Engineer: What is the target, and where does the binder sit?

Analyst: It is a PH domain-containing protein from Strongyloidea nematodes, possibly just one domain of it. The site is a helical stretch with neighbouring loops and a bit of strand. All structures here are computed, and every effect comes from a prediction rather than a measurement.

Engineer: The target sequence is: MHVVPKACDDMMQVGRLQNFDGSLNAQGKLLYQGTLPISDSQGGTSQKAKDRRIFLFEQSVIIADHIPPKKEFGNPIYIFKNQIMVNKMLFEPSVQDDPLKFIIRSSDPAQPTAFIATAQTQEEKNEWVRYISEQLDQQKRMLAALVDPRRFMGGATDDLSGSMAGMGL

The starting binder, an 87-residue miniprotein, is: HHHSHEDAEAERRARDHIALLKLFERFFRRRGKFRLANAMRRSIRRLRAAKTPREKYRIRLEPARFLMDNMSNRSDIPEVLREFARQ

Each variant is compared with the parent, the best design so far. Could glutamate in place of Pro78, with tryptophan in place of Phe84, cost the binder some grip?

Analyst: No, the predicted grip tightens, and this becomes the parent. Both positions are in binder helix 4. Trp84 keeps the contacts with target Pro149 and Arg150 and adds Met153, while position 78 loses steady contact with target Met142. The larger ring may help, but neither substitution is tested alone.

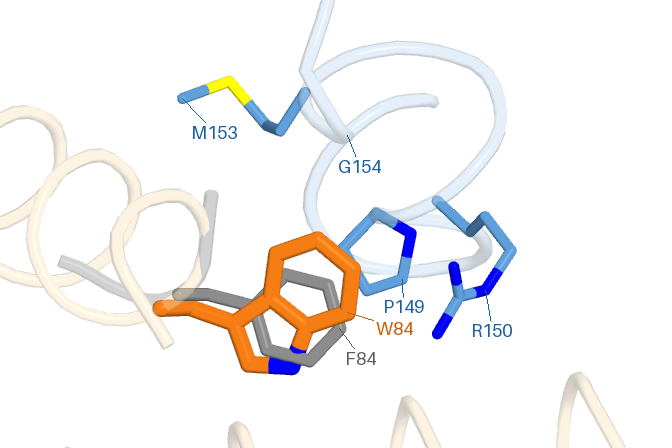
Tryptophan in place of Phe84 near target Pro149, Arg150 and Met153, with the old side chain gray, the new orange and target residues blue. Only one of the repeated predictions is pictured each time, with dashes for its possible hydrogen bonds; a bond that most other predictions lack is treated as absent in the text.

Engineer: Does tyrosine in place of Leu81 hurt binding?

Analyst: Yes, it hurts predicted binding. In helix 4, leucine rests against target Ala145, Leu146 and Met153. Tyrosine instead hydrogen-bonds to the backbone of target Pro149, Phe152 and Met153, and the binder shifts. Those bonds apparently cannot replace the nonpolar fit.

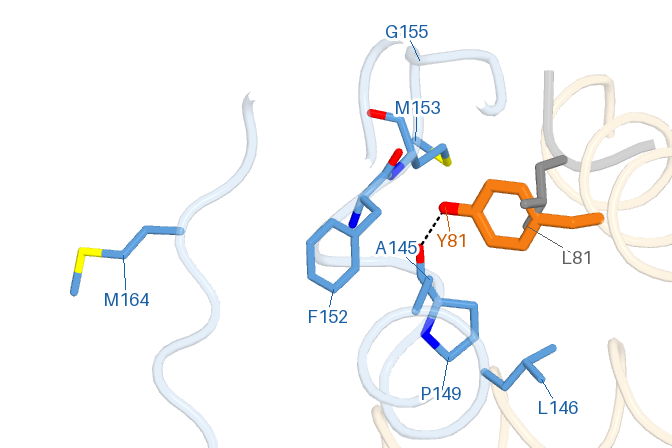
Tyrosine in place of Leu81 near target Leu146, Pro149 and Met153.

Engineer: Is serine in place of Phe24, with lysine in place of Ala64, favourable?

Analyst: No, it is predicted to be very unfavourable, with no reliable binding arrangement. The original residues, in helices 1 and 3, both touch target Leu146. Losing a ring or crowding in a charge could each spoil that packing.

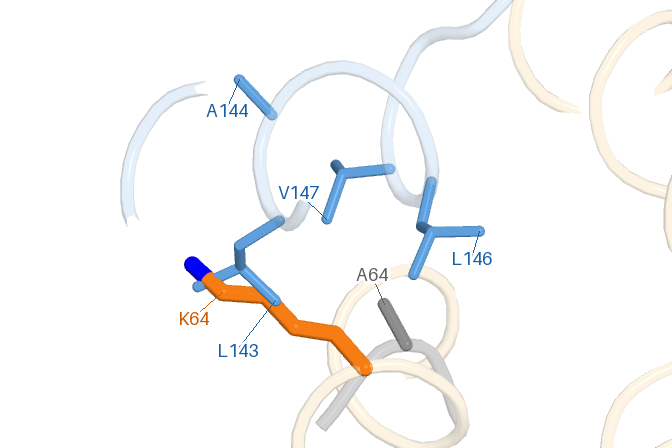
Lysine in place of Ala64, overlaid near target Leu146 and Val147.

Engineer: Could methionine in place of His17, with glutamate in place of Arg74, loosen the grip?

Analyst: No, the modelled grip tightens, and both are kept. Met17 in helix 1 still touches target Val147 but gives up a hydrogen bond to the Leu146 backbone. Glu74 in helix 4 gains hydrogen bonds to target Gln135 and Gln138, despite lying near the like-charged Glu58. Either substitution could be responsible.

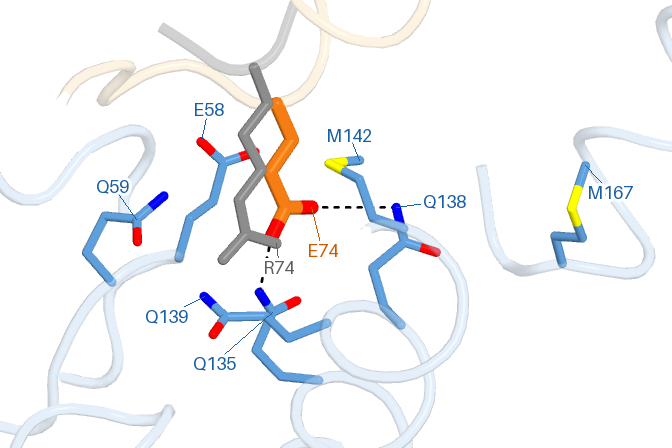
Glutamate in place of Arg74 near target Glu58, Gln135 and Gln138.

Engineer: Does glutamine in place of Leu20, with valine in place of Arg60, hurt?

Analyst: Yes, predicted binding suffers badly, and the binder's placement becomes uncertain. Leu20 in helix 1 covers target Leu146 and Pro149, and Arg60 in helix 3 hydrogen-bonds to the target's Val147 backbone. Glutamine is more polar, and valine's side chain cannot make that bond, so both are suspects.

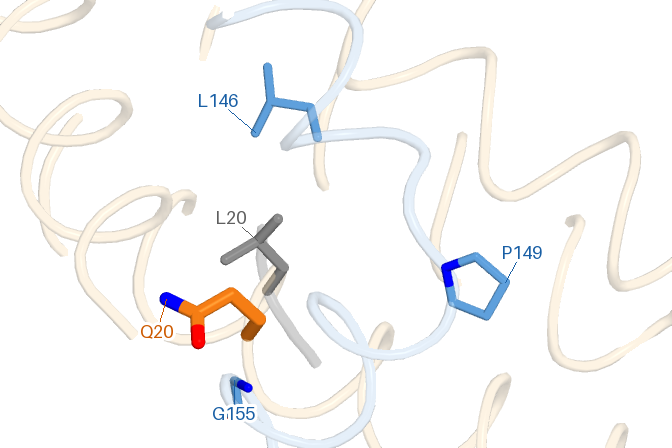
Glutamine in place of Leu20 near target Leu146 and Pro149.

Engineer: Is serine in place of Ala64, with aspartate in place of Ser72, a favourable change?

Analyst: No, it is computed to be strongly unfavourable. Ser64 gains a hydrogen bond to the target's Leu146 backbone but loses contact with Val147. In a binder loop, Asp72 loses hydrogen bonds to target Asn25 and Gln59. The blame cannot be divided.

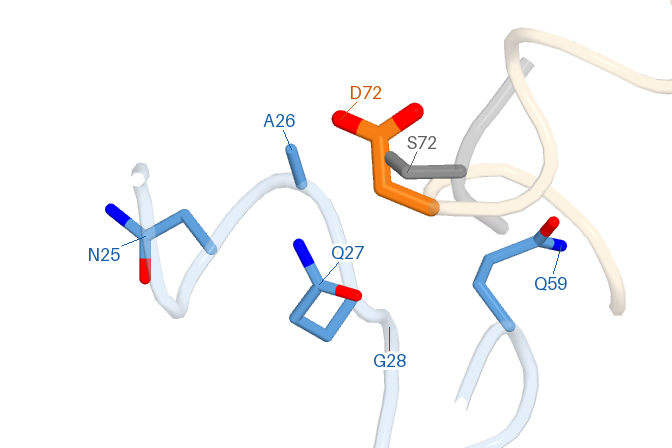
Aspartate in place of Ser72 near target Asn25, Ala26 and Gln59.

Engineer: Could lysine in place of Ser75 cost some grip?

Analyst: Yes, the predicted grip loosens. Neither residue touches the target steadily from this helix 4 position. Neighbouring Glu74 loses contacts with target Glu58 and Gln135, so the effect may be indirect.

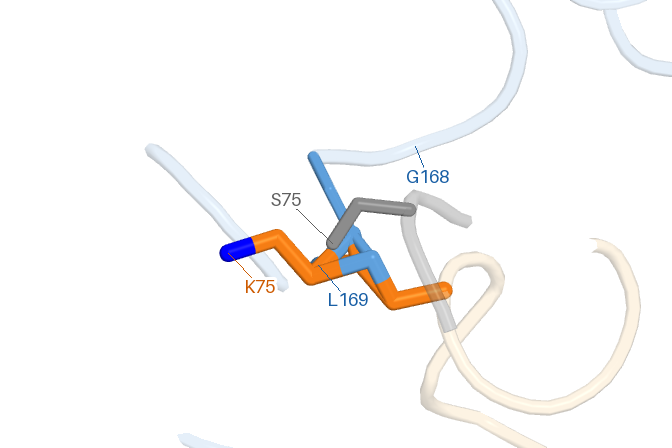
Lysine in place of Ser75 near target Gly168 and Leu169.

Engineer: Does tyrosine in place of Leu81 hurt the current parent?

Analyst: Yes, severely in the prediction, which finds no dependable placement. The space by target Ala145, Leu146 and Met153 seems ill suited to a bulky ring with a polar tip.

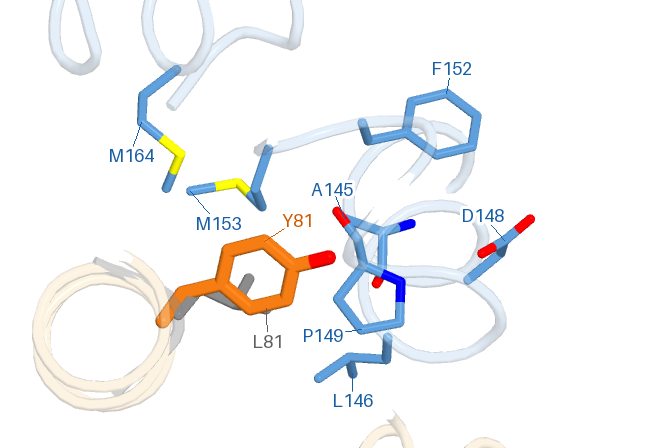
Tyrosine in place of Leu81, overlaid near target Ala145, Leu146 and Met153.

Engineer: Is asparagine in place of Met68 favourable?

Analyst: No, it is predicted to be unfavourable. From helix 3, methionine spans target Gln139, Met142, Leu143 and Leu146. The shorter, polar asparagine retains only Leu143, and a new backbone hydrogen bond to target Asn87 apparently fails to compensate.

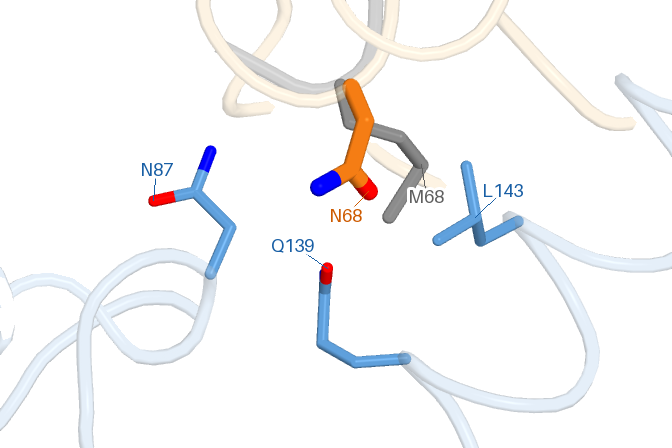
Asparagine in place of Met68 near target Asn87, Gln139 and Leu143.

Engineer: Could phenylalanine in place of Met68 weaken the grip?

Analyst: Yes, the modelled grip weakens. The ring touches target Asn87, Gln139 and Leu143 but, like asparagine, misses Met142 and Leu146. That suggests methionine's flexible reach matters, beyond being hydrophobic.

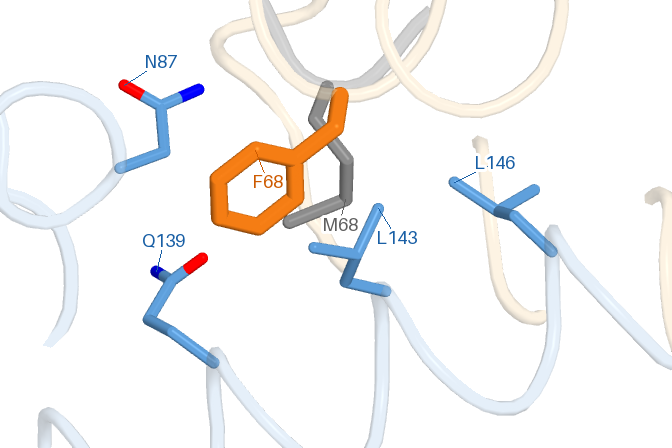
Phenylalanine in place of Met68 near target Asn87, Gln139 and Leu143.

Engineer: Does lysine in place of Ala64, with leucine in place of Ser72, hurt binding?

Analyst: Yes, predicted binding falls sharply, leaving no trustworthy arrangement. Lysine may crowd target Leu146 and Val147, while leucine lacks serine's hydroxyl for bonding to the target's Asn25 backbone. All three variants that enlarge Ala64 fare badly, though each carries a second substitution.

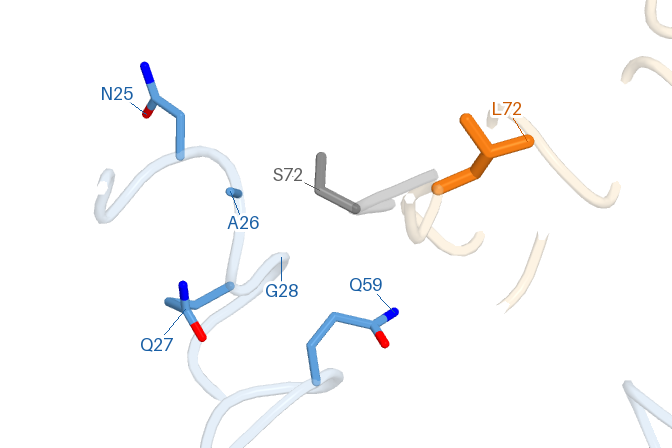
Leucine in place of Ser72, overlaid near target Asn25, Ala26 and Gln59.

Engineer: Is tryptophan in place of Asp69 favourable?

Analyst: Yes, it is predicted to be favourable, and it joins the parent. In helix 3, aspartate only hydrogen-bonds to target Asn87. Trp69 bonds to that residue through its backbone and lays its ring against target Lys88, Ser107, Asp108 and Pro109. Covering this extra loop surface probably explains the gain.

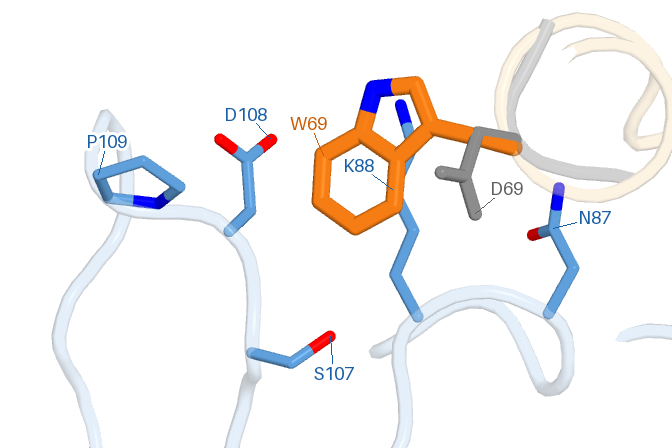
Tryptophan in place of Asp69 near target Lys88, Ser107, Asp108 and Pro109.

Engineer: Could aspartate in place of Trp69, with glutamate in place of Ser72, cost some grip?

Analyst: Yes, the computed grip loosens. Asp69 bonds to target Asn87 but abandons the ring's loop contacts, while Glu72 touches target Ala26. Losing tryptophan is the likely cause, given the previous variant, though glutamate may contribute.

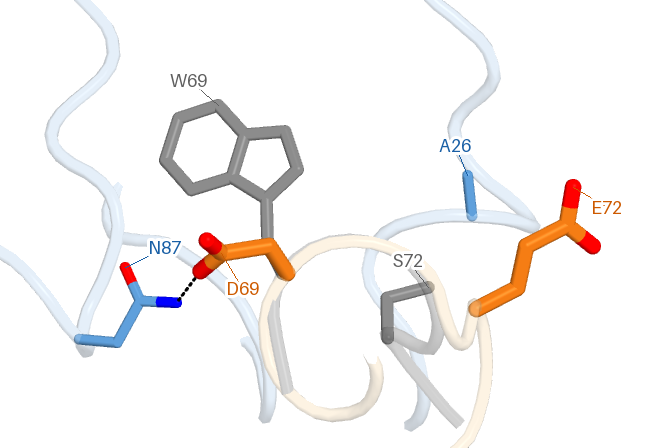
Aspartate in place of Trp69 and glutamate in place of Ser72 near target Ala26 and Asn87.

Engineer: Does valine in place of Glu78 hurt?

Analyst: No, predicted binding is essentially unchanged, so the parent stays. Glutamate now touches target Met142 and Leu160, whereas valine touches Met142 and Leu169. This looks like an even trade.

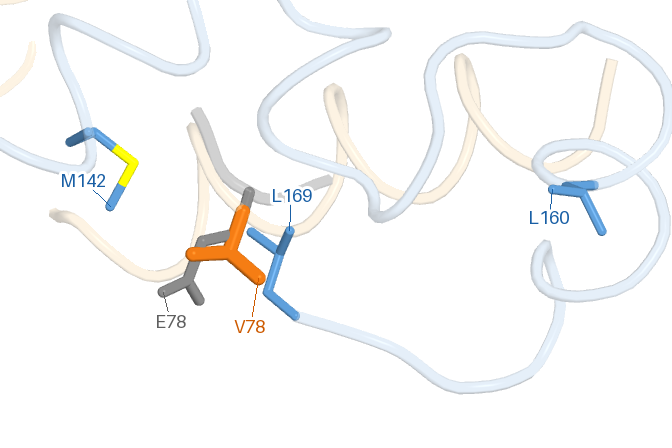
Valine in place of Glu78 near target Met142, Leu160 and Leu169.

Engineer: Is valine in place of Asp16, with alanine in place of Leu81, favourable?

Analyst: No, it is modelled as highly unfavourable, and the binder has no convincing position. Valine cannot form the salt bridge from helix 1 to target Arg150, and alanine probably leaves a gap beside target Leu146 and Met153. Either loss could be decisive.

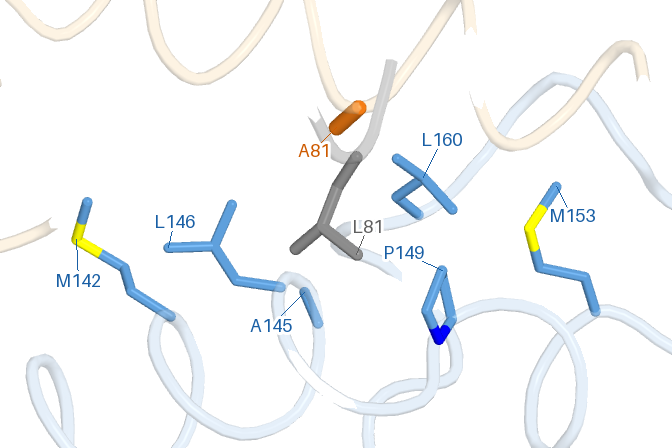
Alanine in place of Leu81 near target Ala145, Leu146 and Met153.

Engineer: Could lysine in place of Arg12 loosen the grip?

Analyst: No, the predicted grip stays about the same, and arginine remains. From helix 1, arginine only grazes target Arg150. Lysine lies against it, but repulsion between like charges may offset that contact.

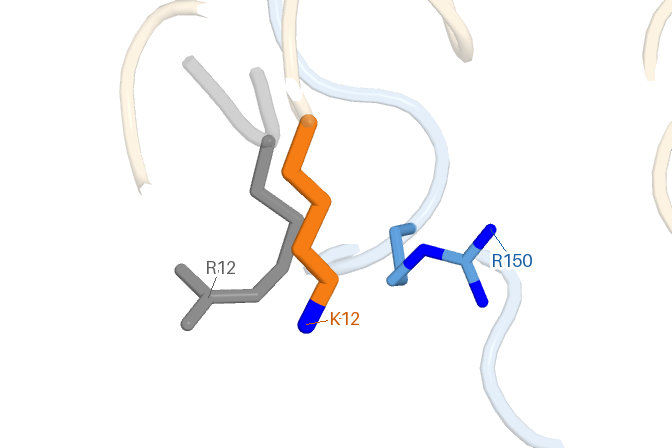
Lysine in place of Arg12 near target Arg150.

Engineer: Does methionine in place of Glu74 hurt binding?

Analyst: No, it helps predicted binding and is carried forward. In this parent, glutamate touches only target Met142. Methionine keeps that contact, adds target Gln139 and makes a backbone hydrogen bond to target Gln59. An uncharged, flexible chain plausibly fits better beside the target's methionine.

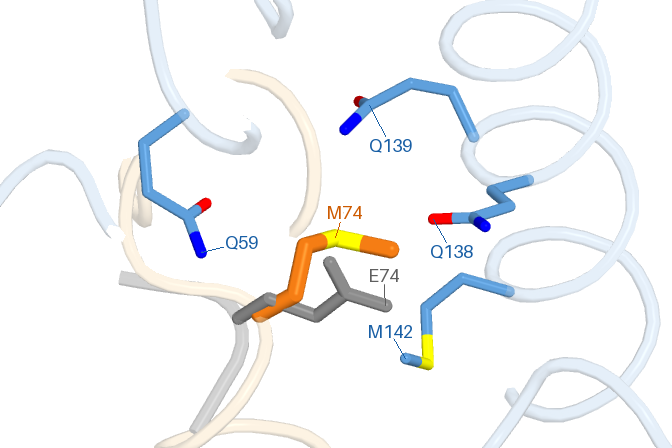
Methionine in place of Glu74 near target Gln59, Gln139 and Met142.

Engineer: Is tyrosine in place of Arg82 favourable?

Analyst: It is predicted to be neutral, so arginine stays. Both residues merely brush target Met153 from helix 4. Binder Arg12 loses contacts with target Asp148 and Arg150, without evident cost.

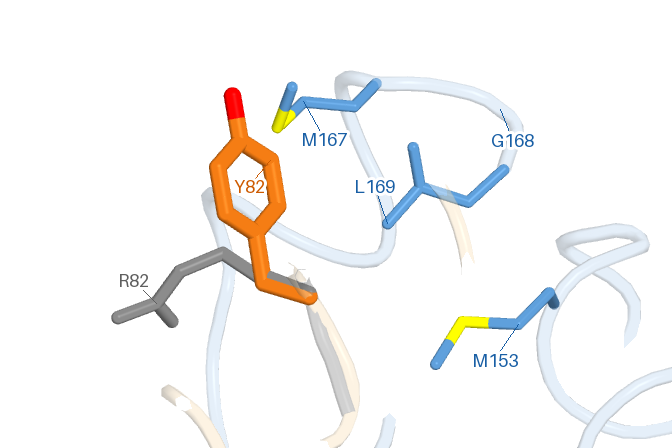
Tyrosine in place of Arg82 near target Met153 and Leu169.

Engineer: Which design comes out best?

Analyst: The one with Met17, Trp69, Met74, Glu78 and Trp84. It is predicted to bind far better than the start, with a confidently modelled interface. Its sequence is: HHHSHEDAEAERRARDMIALLKLFERFFRRRGKFRLANAMRRSIRRLRAAKTPREKYRIRLEPARFLMWNMSNMSDIEEVLREWARQ

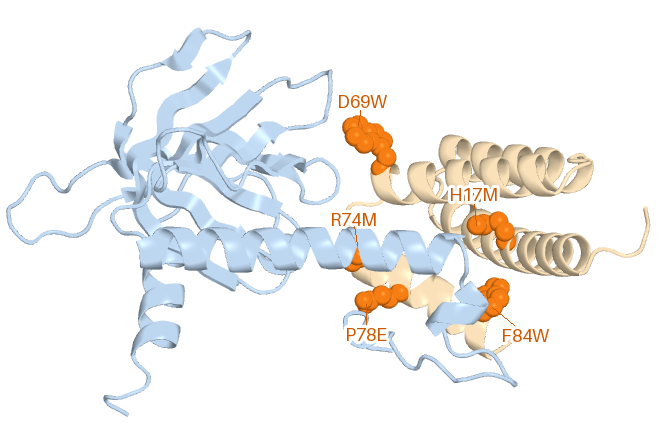
The final complex, with the target pale blue, the binder pale orange and side chains that differ from the start as orange spheres.

Engineer: What does this target want from a binder?

Analyst: The predictions favour nonpolar cover around target Leu146, supplied by binder Leu20, Phe24, Ala64, Leu67, Met68, Ile77 and Leu81. The clearest preferences are for flexible methionine at 68 and 74, leucine over tyrosine at 81, and tryptophan at 69 against the target's loops.

Paired substitutions give weaker support to small Ala64, Met17 beside target Val147, and Trp84 over target Pro149, Arg150 and Met153. They also suggest keeping Asp16's salt bridge to target Arg150 and Arg60's hydrogen bond to the target's Val147 backbone. Binder positions 12, 78 and 82 tolerate the alternatives tried.

The predictions argue against lysine at 75, polar or bulkier residues in the close packing around target Leu146, and trading that packing for hydrogen bonds.